# Fitting a minibinder to RaiA

The target is the ribosome-associated translation inhibitor RaiA from the Bacteroidota/Chlorobiota group. The site spans several β-strands, a loop joining two of them, and an acidic C-terminal tail.

Target sequence: MDVQITARHFKARPELVEFAEEAVGRLSNIYDGIVNAKIILEIEAHNEGKIAEIILLVYHDQLFAKESGDDFEKCISTCIDKLERQLQKYKEKHHNVRGAREPNEVVLPDEEEL

Starting binder, 89 residues: MRFLDRYQRRLSEDEFEEFLRWFYRRTYRPLKRFAEALGFGMFRGLDERDASFDRIYMLVLNLQFEFGRAFERYFERYFRRWLRERAAQ

A model of the two together, with the target as the first chain:
């Protein structure tokens, strides 16, 4: 699993970065098909509220959690709980993920006229 | 290396975000219909006009992962179109 982390409008301490990466890394124990994860940590300008956002790339889908509060680690932990539930549901739906029926000739649609 | 790294090396951060948002706006509707017709959920919860850069970025990686070189060629075609439109501006 490839993991990216971005802190916006503040400099994340190494301990916070390690916590976030380790927490997301544990999701592989639930489902080993997570391709990519992006962690976004942000401080709101108005109320200085803390936001954690985690996006998971899986086959056929994108899983997403966002939480705000006054503590990044708590926000991250809540996001992880939400993602664990989504991953369990995803596994039930995709328990036998095989390649698409036709691998060689995908024609992607051009933009529609606006 | 991620698919998008080669584009990020060729563009400034602002240009890369501008391009991804432009690409998203132009292709959102046809790609969403196409993905949904296949039963795919990568567009779930994404707004056509108000998606964050990070969600768009991950969507493009989803599409490249799912559709491989077909998507890479598709994406490159839009990149070249975007470059031409900027130069004509």
């Amino acid at each position: 699993m490839d993991v990216q982390i971005t802190a916006r409008h503040f400099k994340a301490r190494p301990e916070l970065v390690e916590f976030a990466e380790e927490a997301v890394g544990r999701l592989s124990n639930i489902y080993d098909g997570i391709v990519n994860a992006k962690i976004i940590l942000e401080i709101e300008a108005h109320n200085e509220g803390k936001i954690a956002e985690i996006i998971l790339l899986v086959y056929h889908d994108q899983l997403f959690a966002k939480e705000s509060g006054d503590d990044f680690e708590k926000c991250i932990s809540t996001c992880i709980d939400k993602l664990e539930r989504q991953l369990q549901k995803y596994k039930e739906k995709h328990h036998n993920v095989r390649g698409a029926r036709e691998p060689n000739e995908v024609v992607l649609p051009d933009e529609e006229e606006l | 290396m991620r698919f998008l790294d080669r584009y990020q090396r060729r563009l400034s951060e602002d240009e890369f975000e501008e391009f991804l948002r432009w690409f998203y706006r132009r292709t959102y509707r046809p790609l969403k219909r196409f993905a949904e017709a296949l039963g795919f959920g990568m567009f779930r919860g994404l707004d056509e006009r108000d998606a964050s850069f990070d969600r768009i970025y991950m969507l493009v990686l989803n599409l490249q992962f799912e559709f491989g070189r077909a998507f890479e060629r598709y994406f490159e075609r839009y990149f070249r179109r975007w470059l031409r439109e900027r130069a004509a501006q």

Every structure here, and every gain, loss or neutral effect, is a computational estimate rather than a measurement. Replacements are always in the binder, and each variant is built on and compared with the running best, initially the starting binder.

## The strands and the tail

Problem: Binder loop residue R2 forms a salt bridge with target D2 and rests against target Q4. Does R2F disrupt the binder's association with the target?

Solution: Yes, association is predicted to weaken. F2 finds no steady contact, and binder Y57 and M58 lose their packing against target Q4 and A37, respectively. The charge pair may help hold this edge in place.

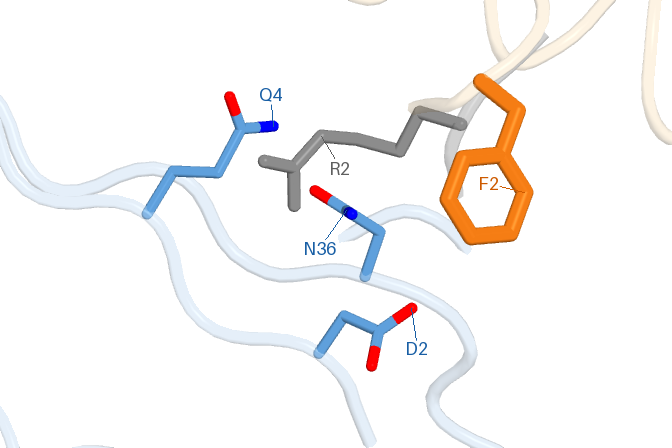
R2F beside target D2, Q4 and N36, with the old side chain gray, the new one orange and target residues blue. Dashes in these pictures mark polar contacts in a single prediction; only those that persist from model to model count as bonds in the text.

Problem: Binder R55, in helix 3, lies against target I55 and F64 and hydrogen-bonds to target Q62. Quick sanity check on R55Q: gain, loss, or wash?

Solution: A predicted loss. Q55 only grazes those residues and target E53, and binder N62 loses its hydrogen bond to target Q62. Glutamine may lack the necessary reach.

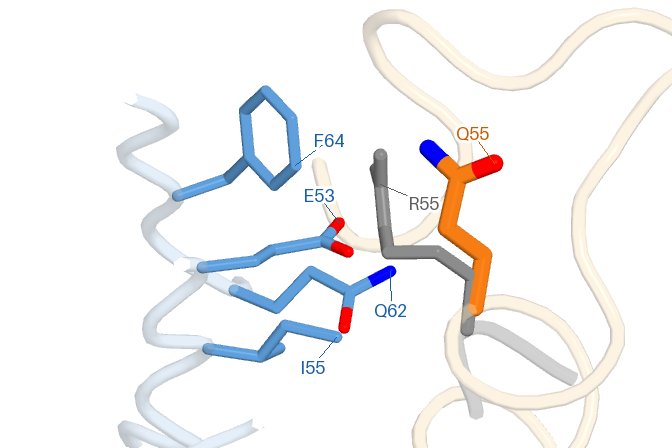
R55Q with target E53, I55, Q62 and F64.

Problem: Binder M58, in helix 3, nestles against target N36, A37, K38 and I55. Determine whether M58F retains, exceeds, or falls short of the running best's predicted binding.

Solution: It falls far short. F58 keeps those neighbors and adds target L56, L57 and Q62, but binder D54 loses its salt bridge to target K38. The rigid ring probably crowds a spot that suits flexible methionine.

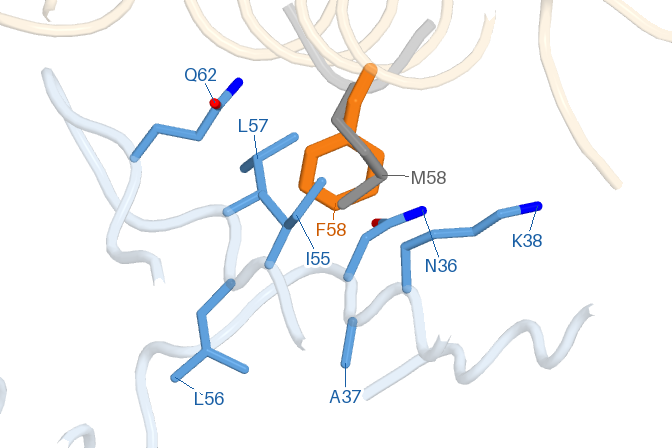
M58F among target N36, A37, K38, I55, L56, L57 and Q62.

Problem: Binder R2 pairs with target D2. Binder Y57, in helix 3, hydrogen-bonds to target Q4 and touches target K38. Binder Y74, in helix 4, covers target L108 and P109, hydrogen-bonding to the latter's backbone. Does R2L+Y57R+Y74F disrupt association?

Solution: Yes, severely, in the prediction. L2 loses the salt bridge, R57 still bonds to target Q4 but brings positive charge near target K38, and F74 touches target L108 and E111. Lost attraction and added repulsion are plausible causes, though no replacement is isolated.

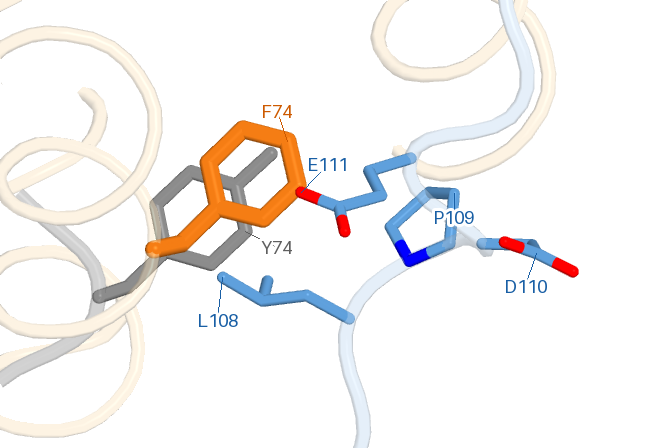
Y74F with target L108, P109, D110 and E111.

Problem: Binder R55 offers its guanidinium group to target Q62 while lying across target I55 and F64. Is R55K a gain, a loss, or a wash?

Solution: A computed loss. K55 forms a salt bridge with target E53 and still touches target F64, but neither it nor binder N62 hydrogen-bonds to target Q62. Positive charge alone appears insufficient.

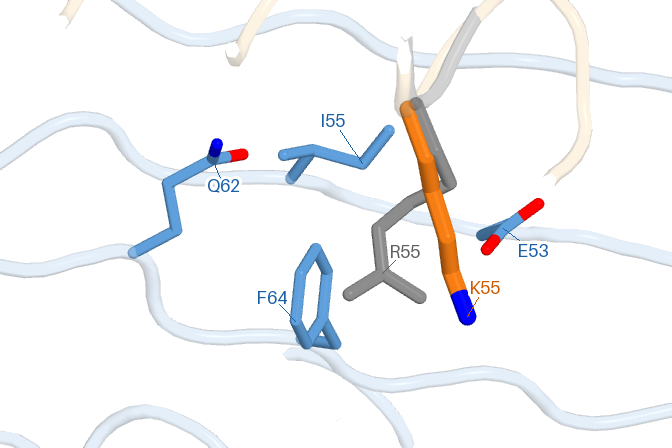
R55K with target E53, I55, Q62 and F64.

Problem: Binder Y74 lies on target L108 and P109 in the tail and bonds to the proline's backbone. Does Y74Q retain, exceed, or fall short of the running best's predicted binding?

Solution: It exceeds it and becomes the running best. Q74 touches only target L108, and binder L31 loses contact with target P109. These thinner contacts do not explain the improvement.

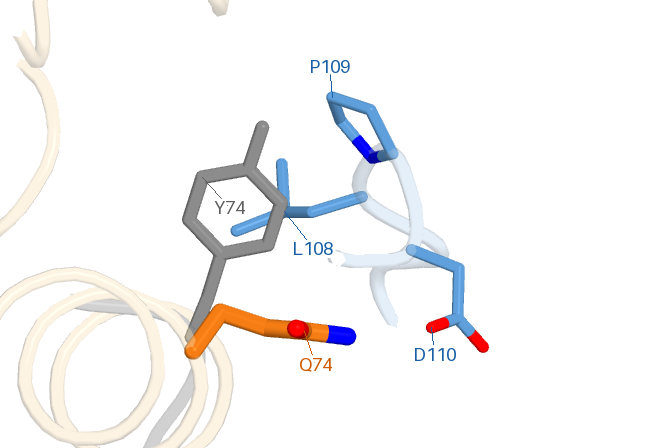
Y74Q with target L108, P109 and D110.

## The loop, the strand face and the acidic tip

Problem: Binder loop residue F40 leans on H60 in the target's loop. Does F40S disrupt association?

Solution: No, predicted association is essentially unaffected, and the running best keeps F40. S40 still touches target H60, and both it and the backbone of binder L38 hydrogen-bond to that residue. Polar contacts may compensate for the missing ring.

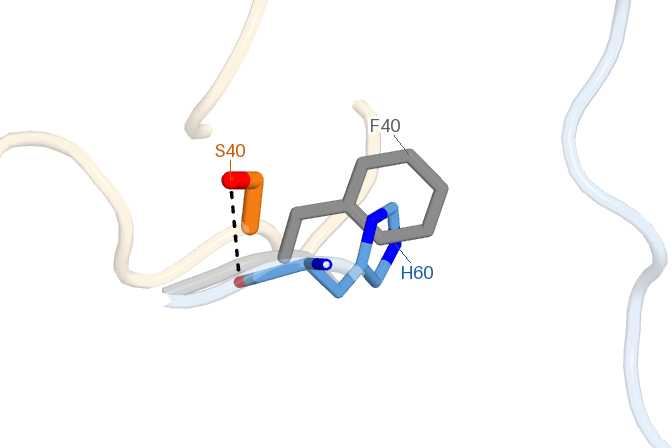
F40S beside target H60.

Problem: Binder Y57 lies against target Q4 and K38, hydrogen-bonding to the former. Quick check on Y57Q: gain, loss, or wash?

Solution: A large predicted loss. Q57 bonds to target K38 instead, and binder R2 lets go of target D2 and Q4. Tyrosine, with its broad ring and polar tip, may organize this whole corner.

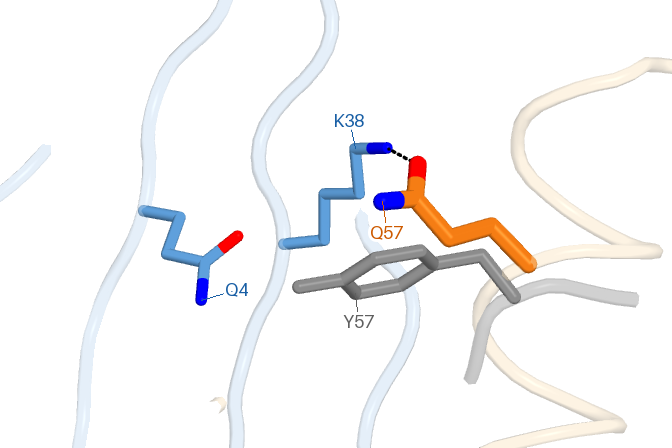
Y57Q with target Q4 and K38.

Problem: In the running best, binder R81 in helix 4 only brushes target E111. Determine whether R81V retains, exceeds, or falls short of that design's predicted binding.

Solution: It roughly retains it and is not carried forward. V81 has no steady target contact, which suggests that arginine's marginal one contributes little.

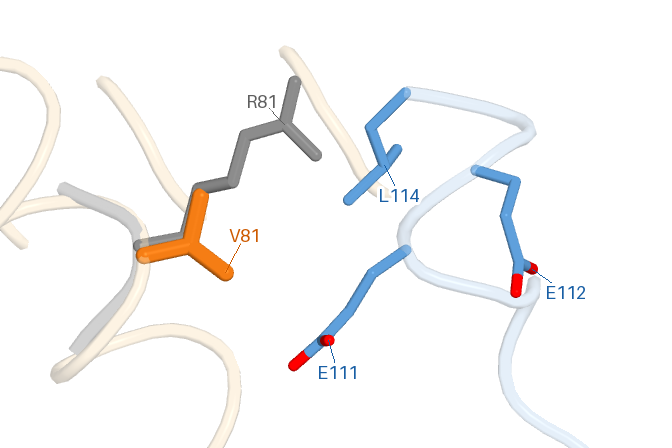
R81V with target E111, E112 and L114.

Problem: Binder D54, in helix 3, forms salt bridges with target R8 and K38, touches target I40 and sits near the like-charged target E53. Binder R55 bonds to target Q62, and binder Y78, in helix 4, touches target L114. Does D54Q+R55H+Y78I disrupt association?

Solution: Yes, predicted association drops sharply. Q54 keeps only target I40, H55 bonds to target E53 instead of Q62, and I78 still touches target L114. Binder Y57 and N62 also lose hydrogen bonds. A broken polar network is the likely cause, though the blame cannot be divided.

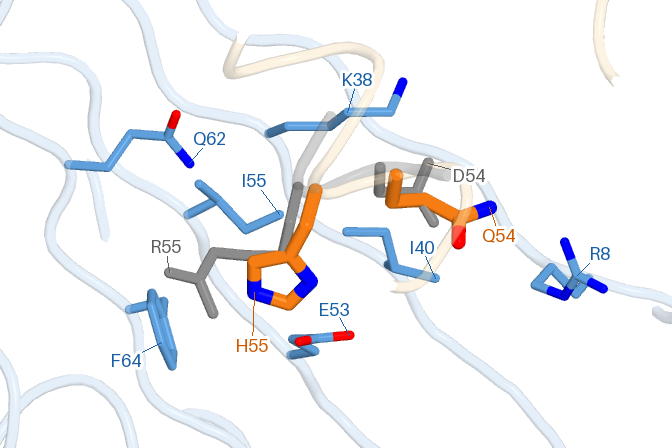
D54Q+R55H with target R8, K38, I40, E53, I55, Q62 and F64.

## Around the target's H60 loop

Problem: Binder loop residue G41 shares a backbone hydrogen bond with target H60. Binder F65, in helix 3, sits on target V35, L57 and Y59, while binder A70, in helix 4, skims target V106 and L108. Is G41S+F65M+A70F a gain, a loss, or a wash?

Solution: A predicted gain, and all three join Y74Q in the running best. S41 keeps the backbone bond and adds contact with target D61, M65 occupies the same hydrophobic patch, and F70 settles against target L108. Binder M42 and N62 gain hydrogen bonds to the backbones of target H60 and V58, respectively. Closer loop pairing and fuller packing may both help, but this variant cannot separate them.

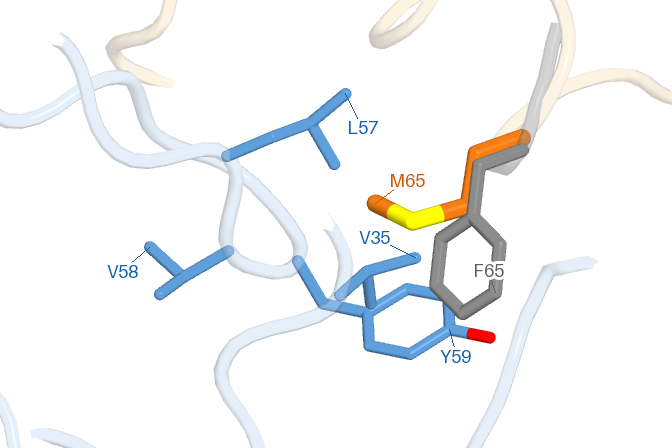
F65M with target V35, L57, V58 and Y59.

Problem: Binder R2 pairs with target D2, binder F40 touches target H60 and R101, and binder Y78 now just grazes target D110 and E111. Does R2Q+F40W+Y78F retain, exceed, or fall short of the running best's predicted binding?

Solution: It falls short. Q2 scarcely reaches the target, W40 hydrogen-bonds to target H60 but leaves target R101, and F78 has no steady partner. The missing salt bridge echoes R2F and may contribute, although the other replacements could too.

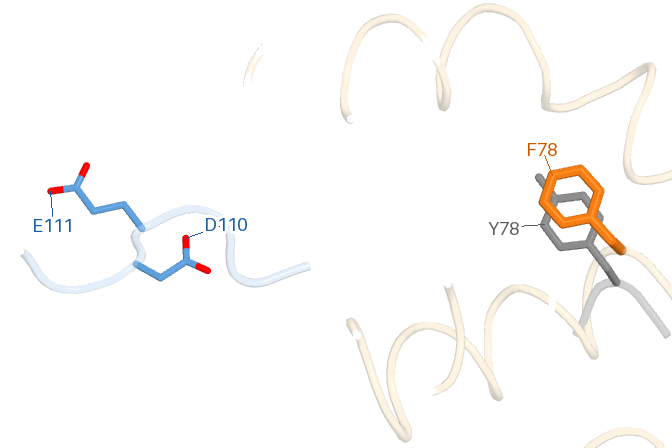
Y78F with target D110 and E111.

Problem: Binder S41 bonds to the backbone of target H60 and touches target D61. Does the reversion S41G disrupt association?

Solution: Yes, modelled association weakens, so S41 stays. G41 keeps its backbone bond but loses target D61, and binder M42 loses its backbone bond to target H60. This isolates a benefit of serine, which may steady the loop because it is less flexible than glycine.

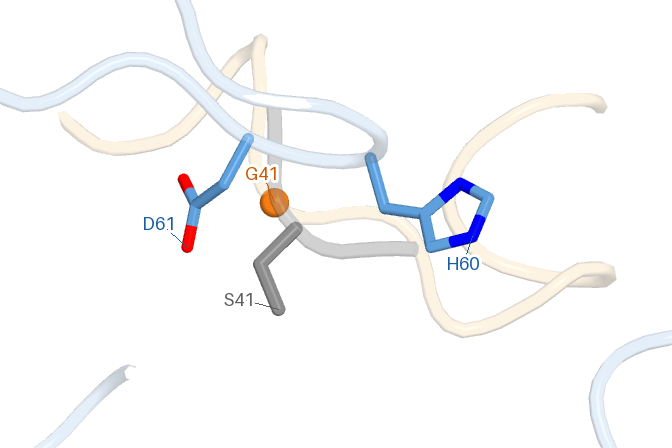
S41G with target H60 and D61.

## Binder helix 3 against the strands

Problem: Binder D54 pairs with target R8 and K38, close to the negative target E53. Quick check on D54A: gain, loss, or wash?

Solution: A predicted loss. A54 touches target K38 and I40 but cannot form salt bridges, and binder R2 and Y57 lose packing against target Q4. Aspartate's attractions seem to outweigh the nearby repulsion.

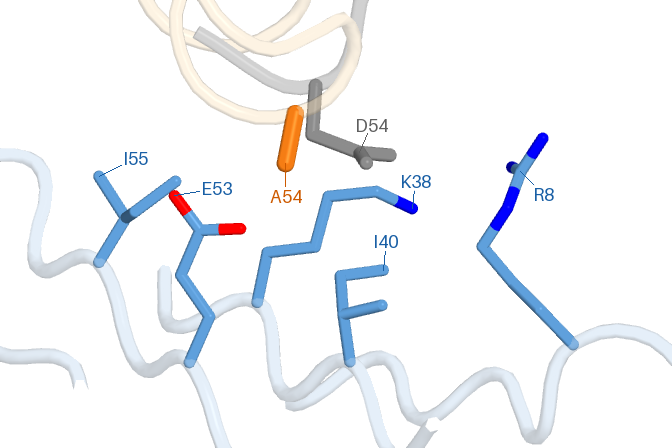
D54A with target R8, K38, I40, E53 and I55.

Problem: Binder R55 now lies against target I55, Q62 and F64, still hydrogen-bonding to the glutamine. Determine whether R55K retains, exceeds, or falls short of this running best's predicted binding.

Solution: It falls far short. The complex cannot be modelled reliably, so no contacts are available to explain the drop. Its direction agrees with the earlier R55K result.

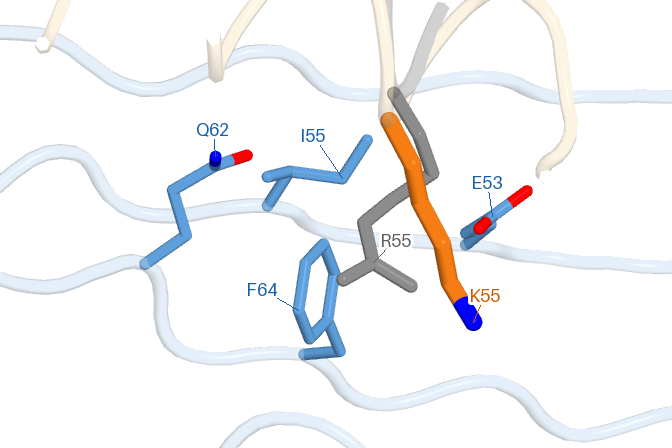
R55K with target E53, I55, Q62 and F64.

Problem: Binder F34, in helix 2, touches target P109. In helix 3, binder F53 brushes target R8 and K38, while binder N62 touches target L57 and hydrogen-bonds to target Q62 and the backbones of target V58 and D61. Does F34L+F53Q+N62M disrupt association?

Solution: Yes, the predicted disruption is large. L34 has no steady contact, Q53 hardly meets target R8, and M62 lies against target L57, H60 and D61 without hydrogen bonds. Methionine cannot reproduce asparagine's amide bonding, a plausible cause, though losing either phenylalanine could also matter.

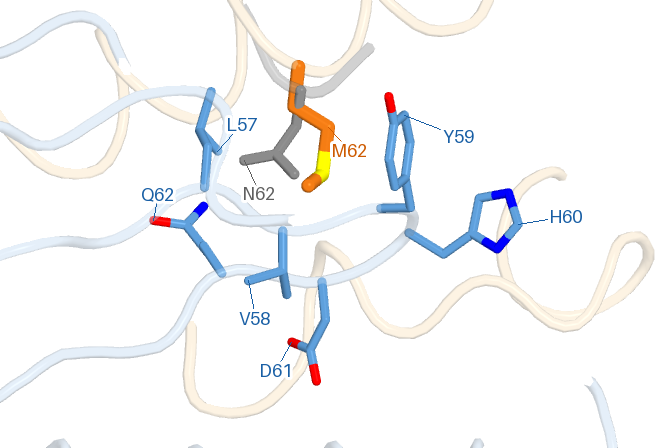
N62M with target L57, V58, Y59, H60, D61 and Q62.

## The whole interface

The overall best design carries G41S+F65M+A70F+Y74Q. It is predicted to bind better than the starting binder, and its interface is modelled with confidence.

Final sequence: MRFLDRYQRRLSEDEFEEFLRWFYRRTYRPLKRFAEALGFSMFRGLDERDASFDRIYMLVLNLQMEFGRFFERQFERYFRRWLRERAAQ

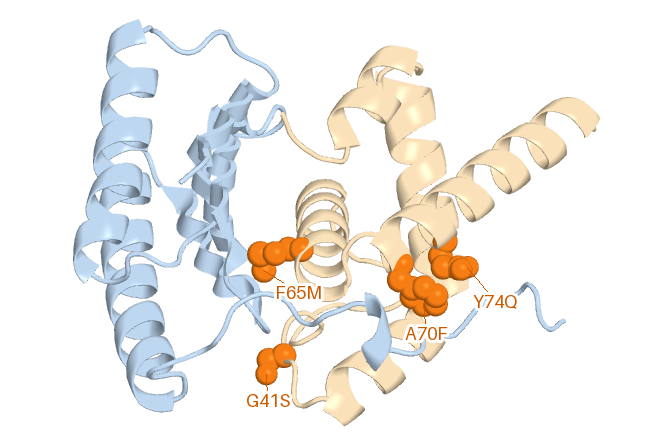
The final complex, with the target pale blue, the binder pale orange and side chains that differ from the start as orange spheres.

Against the strands, the predictions favor a helix with aspartate at binder position 54 for target R8 and K38, arginine at 55 for target Q62, tyrosine at 57 for target Q4, and flexible methionine at 58. Binder R2 adds a charge pair with target D2 at the edge.

At the target's H60 loop, they favor backbone pairing supported by binder S41, and probably the amide of binder N62. The best design also sets binder M65 on a hydrophobic patch and binder F70 on target L108, though their separate value is unknown. Along the tail, glutamine is preferred to tyrosine at binder position 74. Binder positions 40 and 81 tolerate serine and valine, respectively.

The predictions argue against removing the salt bridges at binder positions 2 and 54, treating lysine as equivalent to arginine at 55, trading the ring at 57 for glutamine, or forcing phenylalanine into 58, even though it touches more of the target.